Engineer: The target is holo-[acyl-carrier-protein] synthase from Bifidobacterium: MLGLGHDVVDVGAFAEQLEMPGTRMTRLFSARECRQASLRASIKHDGEALHLAAKWAAKESVVKAWCEALVGRGITERPYTVDDTPWSRIEIVDDATGCPRVVMAAEVHVELCRSLAVTESAEPVWHVSISHDGGIASAVAVLDMRE

The starting nanobody, numbered sequentially along its chain, is: QVQLVESGGGLVQAGDSLRLSCAASGRIFSNDLMGWFRQALGKEREFVAVILWSGGVTYYTDSVKGRFTISRDNAKNTVYLQMNSLKPEDTAVYYCARDTTYRTGRLSRPESYDYWGQGTQVTVSS

Folding the sequences together gives this model.
């Protein structure tokens, strides 16, 4: 295990930020993520903001796990700045069974591999789990290495 | 000190294939990026493809994905661009690029690369 990240999002506060005039919060998500959040909200008769908050908690957890992996390897270089993080290209999408998966765009995956100095025989892999209850969305992400 | 030499360009017809080569004069290190850019007459240099030297992970611009393949031969310090199903729109001077300095940000930006080849012309007639 290279890194572990955890994040908690207040769904009410997240929803308020989504509704602010001029918000940039929708830029945090891909079109696919937005469609899945809308579909889930429709099926469960709850709010789209809840499902986007859950994906946001997972994206934050992924970045935290990535940072921990770099720290644990003594690497001080970071591939992205706070303002430059490609949140919509670090996707949290449901697979065929409804489980959340981390899907990185190819450009981000190259940066991940380069930042960790990955060798030809190694492949970084992501694990993510999400829960929400009581107005809180929570996610855990694990960055691991398959040899 | 590091030199990049492209070869394999030429005149071909639409639908043909070409393979470009880029030989480096020195050792390519595991954390280097090697890539291809192209510049059509009157246009800005645009990103085509990149490969991380160790591990072989790749990234392509959308217009060439599925048609072009970047690869490398570690023993020869050479990167290749296999170009299939060529179109007149692929006509350009193709440049090999290398980044040895590890920069954060965009792999598709020419400014991210510190070494360049002289270019090789690819012309695709209709």
């Amino acid at each position: 295990m290279l890194g572990l990240g955890h994040d908690v999002v207040d769904v009410g506060a997240f929803a308020e930020q989504l509704e602010m005039p001029g918000t940039r919060m929708t830029r945090l998500f891909s079109a696919r993520e937005c469609r899945q959040a809308s579909l889930r909200a429709s099926i469960k008769h709850d709010g789209e903001a809840l499902h986007l908050a859950a994906k946001w908690a997972a994206k934050e957890s992924v970045v935290k796990a990535w940072c921990e992996a770099l720290v644990g390897r003594g690497i001080t270089e970071r591939p992205y700045t706070v303002d430059d993080t490609p949140w919509s290209r670090i996707e949290i999408v449901d697979d065929a069974t409804g489980c959340p998966r981390v899907v990185m765009a190819a450009e981000v995956h190259v940066e991940l591999c380069r930042s960790l100095a990955v060798t030809e025989s190694a492949e970084p892999v992501w694990h993510v789990s999400i829960s929400h209850d009581g107005g809180i969305a929570s996610a855990v992400a694990v960055l691991d290495m398959r040899e | 000190q590091v030199q990049l030499v492209e070869s394999g360009g030429g005149l071909v017809q639409a639908g043909d294939s070409l393979r470009l080569s880029c030989a480096a004069s020195g050792r390519i290190f595991s954390n280097d990026l090697m890539g291809w850019f192209r510049q059509a007459l009157g246009k800005e240099r645009e990103f085509v493809a990149v490969i991380l030297w160790s591990g072989g992970v790749t990234y392509y611009t959308d217009s060439v994905k599925g048609r072009f393949t970047i690869s490398r031969d570690n023993a020869k310090n050479t990167v290749y661009l296999q170009m299939n199903s060529l179109k007149p729109e692929d006509t350009a001077v193709y440049y090999c690029a290398r980044d040895t300095t590890y920069r954060t940000g965009r792999l598709s930006r020419p400014e991210s690369y510190d070494y360049w080849g002289q270019g090789t012309q690819v012309t695709v007639s209709s």

Analyst: All the structures and binding effects here are computed, not measured.

Engineer: The binder's Arg103, in CDR3, only grazes the target's Arg114. Hypothetically, would R103T make binding worse or better?

Analyst: Neither, by prediction. Thr103 makes no lasting contact with the target, and the arginine probably contributes little to begin with. The starting design remains the parent sequence.

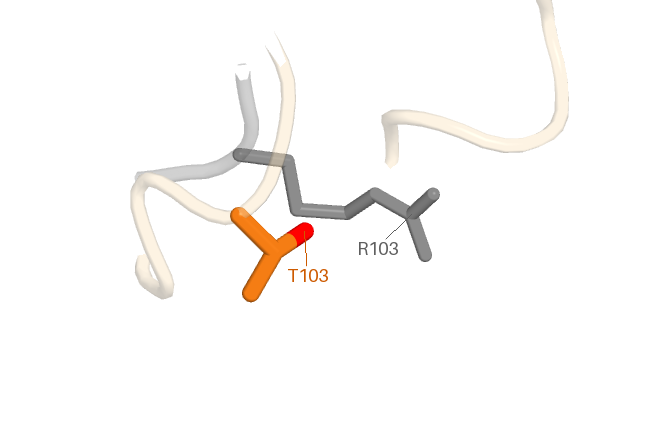
R103T, with the old side chain in gray and the new one in orange; target residues, blue in these close-ups, are too distant to appear here. Only one of the repeated predictions is pictured each time, with dashes for its possible hydrogen bonds; the description keeps to bonds found in a majority of the models.

Engineer: Gly55 in CDR2 brushes the target's Thr119 and Glu120. Does G55K reduce binding?

Analyst: No, it greatly increases predicted binding. Lys55 packs against the target's Cys113, Val118 and Glu120, hydrogen-bonds to the backbone of Glu120 and Ala122, and forms a salt bridge with Glu123. The binder's Val57 also gains contact with the target's His109. Lysine seems to suit this acidic loop twice over: its hydrocarbon stem supplies packing, and its charged tip finds oxygen partners. This mutant becomes the parent sequence.

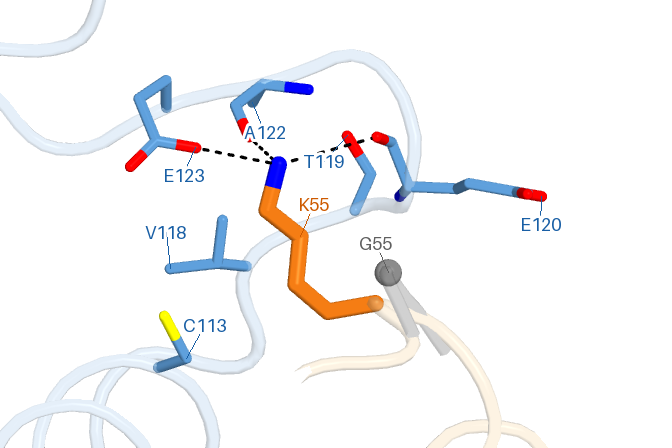
G55K beside the target's Cys113, Val118, Thr119, Glu120, Ala122 and Glu123.

Engineer: With Lys55 holding that loop and the target's Glu123, what does K55R do to engagement?

Analyst: Probably much weaker engagement. The mutant has no reliable predicted binding mode, so positive charge alone is apparently insufficient. Arginine's broad, flat tip may not fit where lysine's compact amino group does. Lys55 stays.

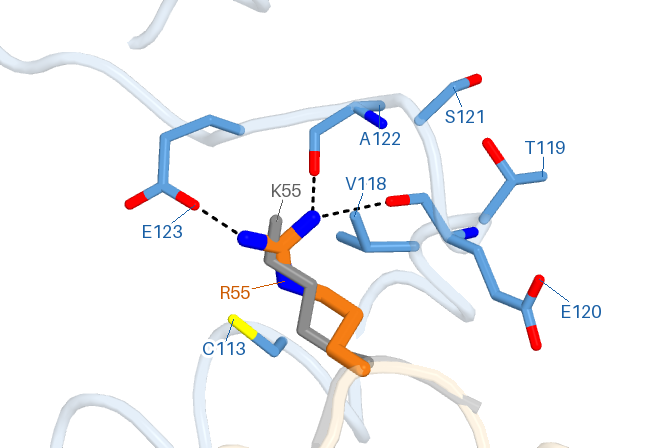
K55R with the target's Cys113 and the stretch from Val118 to Glu123.

Engineer: In CDR2, Leu52 rests on the target's Cys113 and Arg114, while Thr58 skims its Ala106 and Val110. The binder's Tyr102, in CDR3, also lies against that arginine. Do L52D, T58I and Y102W together make the binder stickier?

Analyst: No, it is predicted to be far less sticky, with no convincing placement on the target. Exchanging a nonpolar packing residue for a charged aspartate could be costly, but the three substitutions cannot be separated here. None is kept.

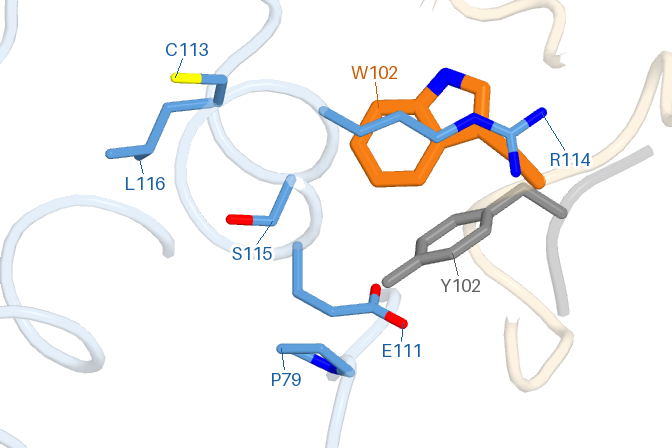
Y102W, from the mutant overlaid on the parent's pose, near the target's Pro79, Glu111 and Cys113 through Leu116.

Engineer: The binder's Leu107, in CDR3, sits against Glu107, Val110 and Glu111 on a target helix. Would L107T make binding worse or better?

Analyst: It is expected to stay about the same. Thr107 keeps only the packing on the target's Glu111, while the binder's Arg106 picks up contact with the target's Asp84. That gain may offset the loss, or leucine's full reach may be unnecessary. The parent sequence is unchanged.

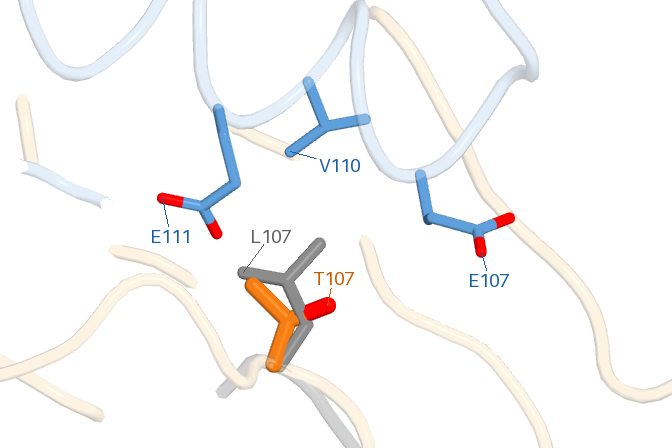
L107T facing the target's Glu107, Val110 and Glu111.

Engineer: Does L107P, replacing the same leucine on that helix, reduce binding?

Analyst: No, predicted binding holds. Pro107 packs only against the target's Glu107, but its neighbours gain contacts. The binder's Arg106 meets the target's Tyr80 and hydrogen-bonds to the Asp84 backbone, and the binder's Ser108 hydrogen-bonds to the target's Glu107. CDR3 seems able to redistribute its contacts around a smaller residue. With no clear gain, leucine remains.

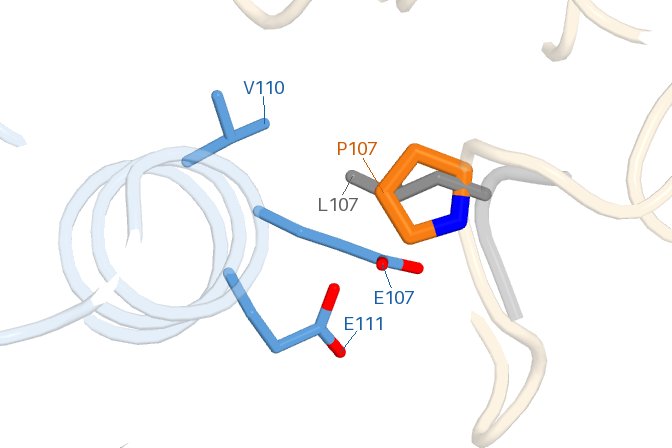
L107P alongside the target's Glu107, Val110 and Glu111.

Engineer: Predict the consequence of L107Y, which puts an aromatic ring where leucine meets the target's valine and glutamates.

Analyst: Probably far weaker engagement, and no dependable complex emerges. A plausible reason is that the large, rigid ring cannot be accommodated between CDR3 and the helix. The substitution is dropped.

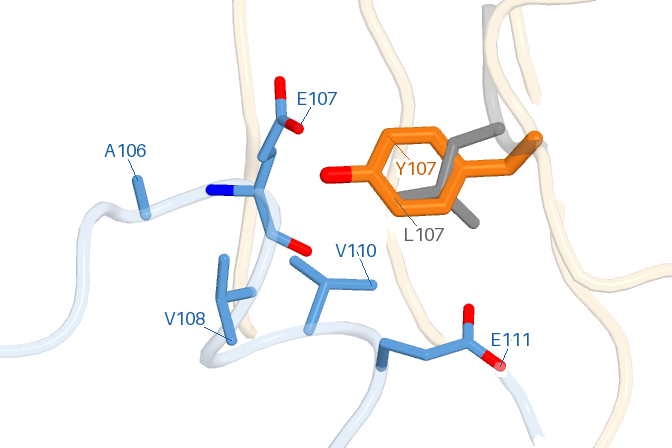
L107Y near the target's Ala106, Glu107, Val108, Val110 and Glu111.

Engineer: The binder's Thr58 makes only glancing contact with the target's Ala106 and Val110. Does T58E make it stickier?

Analyst: No, less sticky in the prediction, so threonine stays. Glu58 grazes the same residues, and the contacts do not explain the decline. Added negative charge may be unwelcome near a helix that already carries glutamates.

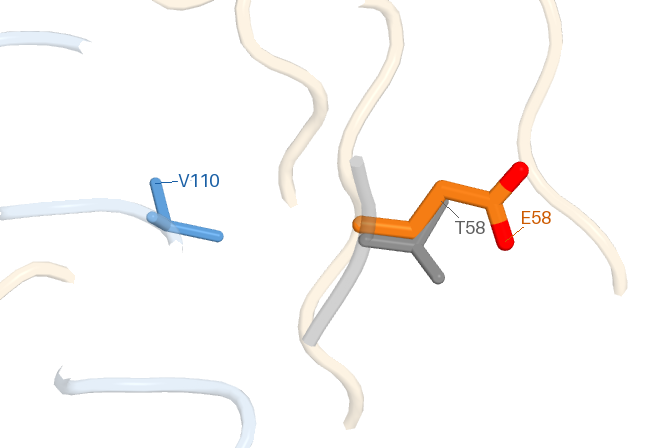
T58E next to the target's Val110.

Engineer: Asn31 in CDR1 has a hydrogen bond, involving backbone, with the target's Arg114. Ser54 in CDR2 now lightly touches the target's Val118 and Glu120, and the binder's Leu107 still lies on the helix. Would N31Y, S54Y and L107K together make binding worse or better?

Analyst: Much worse, by prediction, with no trustworthy bound arrangement. Tyrosines in place of small residues might crowd the target's surface, but no single substitution can be blamed. The parent sequence stands.

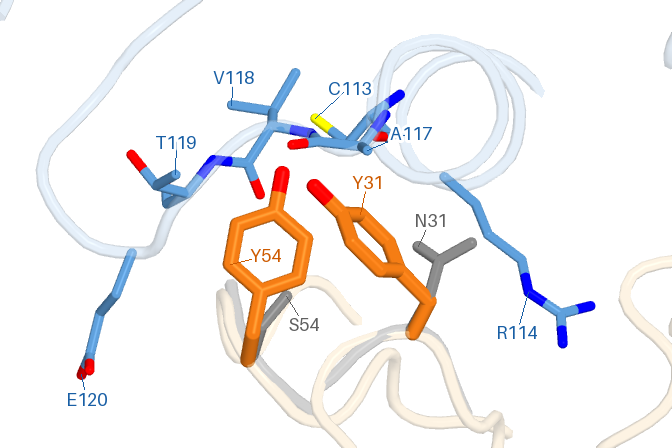
N31Y and S54Y, from the mutant overlaid on the parent's pose, with the target's Cys113, Arg114 and Ala117 through Glu120.

Engineer: Leu33 in CDR1 leans on the target's Arg114. Does L33M reduce binding?

Analyst: Yes, it sharply reduces predicted binding. Met33 still packs against the target's Arg114 and even reaches Val110, so the contacts offer no explanation. Leucine's branched shape may support the neighbouring binder loops better than a flexible methionine does. Leu33 is retained.

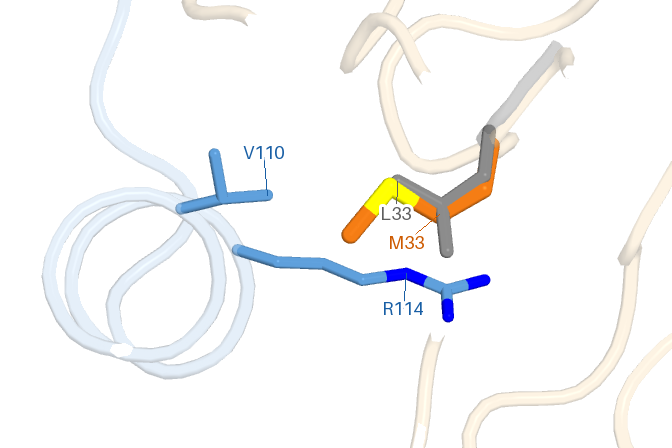
L33M against the target's Val110 and Arg114.

Engineer: What does L52E alone do to engagement, given that the binder's Leu52 covers the target's Cys113 and Arg114?

Analyst: Probably much weaker engagement, and the binder finds no credible position on the target. A nearby arginine does not guarantee a useful salt bridge. This spot likely needs nonpolar packing, and burying a carboxylate costs it its surrounding water. That also fits the earlier mutant containing L52D. Leucine stays.

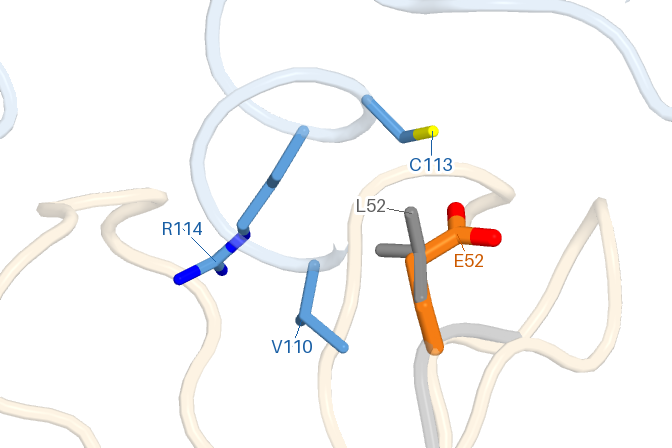
L52E, overlaid on the parent's pose, beside the target's Val110, Cys113 and Arg114.

Engineer: Back to the binder's Leu107, against the target's Glu107, Val110 and Glu111. Does L107R make the binder stickier?

Analyst: No, it is modelled as about equally sticky. Arg107 packs on the target's Glu111 and forms a salt bridge with it, but also comes close to the positively charged Arg114. The binder's Thr104 gains packing on the target's Tyr80 and Thr81. Attraction and repulsion may roughly cancel, and arginine can presumably bend away where tyrosine cannot. The parent sequence keeps leucine.

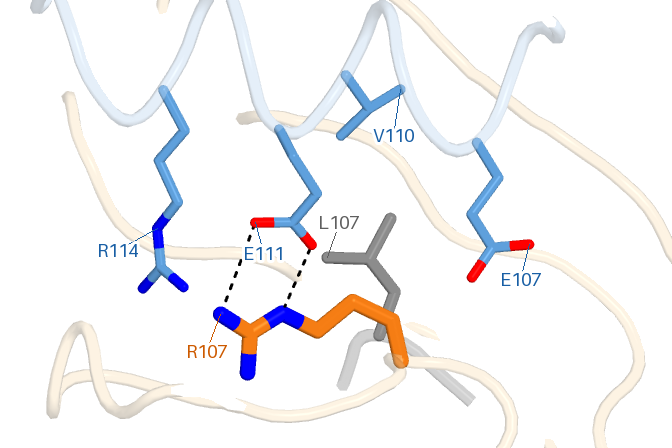
L107R among the target's Glu107, Val110, Glu111 and Arg114.

Engineer: And would L107V, shortening that leucine where it meets the helix, make binding worse or better?

Analyst: Better, according to the prediction. Val107 packs against the target's Val110 and Glu111 and makes a backbone hydrogen bond with Glu111. The binder's Asn31 gains contact with the target's Ala117, its Arg106 with the target's Tyr80, and its Ser108 hydrogen-bonds to the target's Glu107. The binder's Tyr102, meanwhile, leaves the target's Arg114.

A compact, nonpolar side chain may let CDR3 settle more closely. Smallness alone is not enough, since threonine and proline give no gain. L107V joins G55K in the parent sequence.

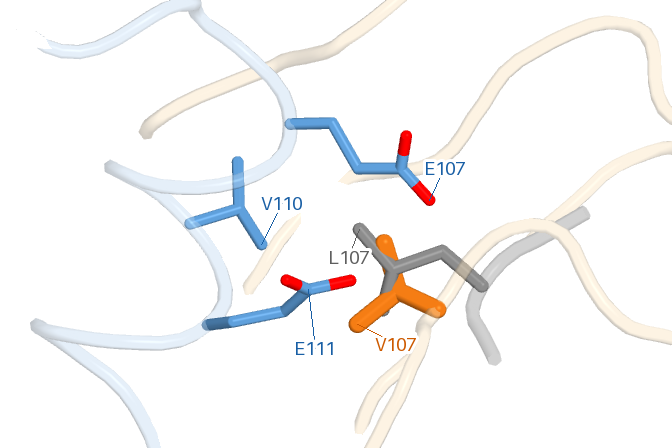
L107V with the target's Glu107, Val110 and Glu111.

Engineer: The binder's Ser54 skims the target's Val118 and Glu120. In CDR3, Asp99 forms a salt bridge with the target's Arg114, and Tyr102 now rests on the target's Ile75. Does combining S54G, D99E and Y102R reduce binding?

Analyst: No, predicted binding increases. Gly54 just brushes the target's Glu120, Glu99 preserves the salt bridge with Arg114, and Arg102 only grazes that arginine. The binder's Val107 loses its packing on the target's Val110.

These contacts do not account for the gain. Glutamate's longer reach or glycine's backbone freedom might help, but neither is tested alone. All three substitutions enter the parent sequence.

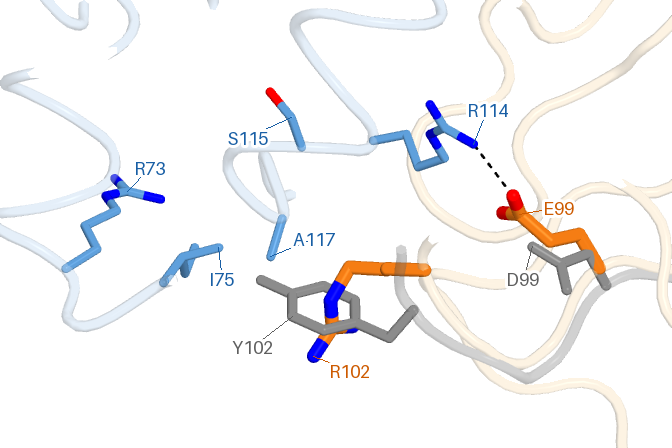
Y102R and D99E near the target's Arg73, Ile75, Arg114, Ser115 and Ala117.

Engineer: Tyr59 in CDR2 lies against the target's Ala106 and Glu107. Predict the consequence of Y59F.

Analyst: Probably no real change in engagement. Phe59 keeps the same packing, suggesting that the ring matters more than the hydroxyl. The binder's Thr104 gains a backbone hydrogen bond with the target's Arg114, while the binder's Arg106 loses its bond to the target's Asp84 backbone. Tyrosine stays.

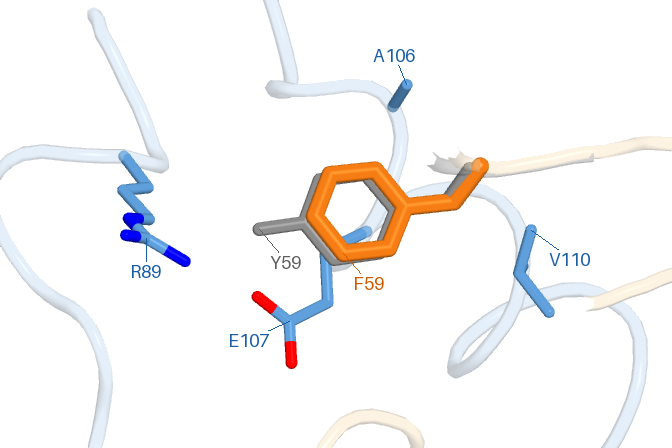
Y59F beside the target's Arg89, Ala106, Glu107 and Val110.

Engineer: Which design comes out best overall?

Analyst: The one carrying S54G, G55K, D99E, Y102R and L107V. It is predicted to bind far better than the starting nanobody, with a confidently modelled interface.

Its sequence is: QVQLVESGGGLVQAGDSLRLSCAASGRIFSNDLMGWFRQALGKEREFVAVILWGKGVTYYTDSVKGRFTISRDNAKNTVYLQMNSLKPEDTAVYYCARETTRRTGRVSRPESYDYWGQGTQVTVSS

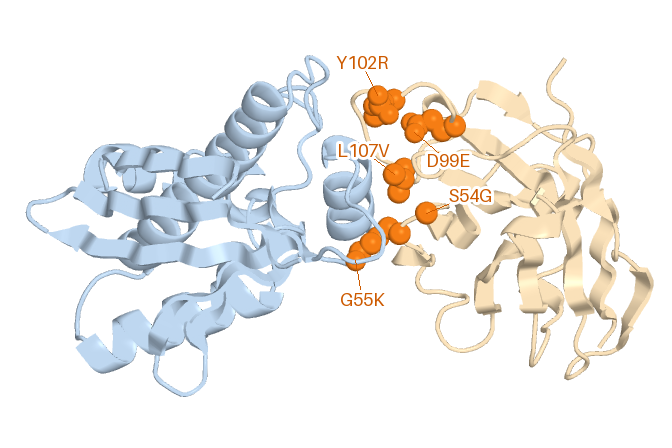
The final complex, with the target in pale blue, the binder in pale orange and the side chains that differ from the start as orange spheres.

Engineer: What does this target want from a binder?

Analyst: The predictions favor lysine specifically at binder position 55, reaching the target's loop backbone and Glu123. Along the target helix, they favor nonpolar packing from the binder's Leu33, Leu52 and Val57, an aromatic ring at 59 and a compact valine at 107. The target's Arg114 is a hub, met by both leucines, by the binder's Asn31 and by an acidic residue at 99.

CDR3 also holds the target's loops in the final model. The binder's Thr104 and Gly105 engage the target's Pro79, and the binder's Arg106 and Arg109 form salt bridges with the target's Asp84, although none of those positions is varied.

On the binder, the predictions argue against arginine at 55, acidic residues at 52, glutamate at 58, methionine at 33 and tyrosine at 107. An extra contact or salt bridge does not by itself improve predicted binding; the side chain's shape apparently has to suit the site too.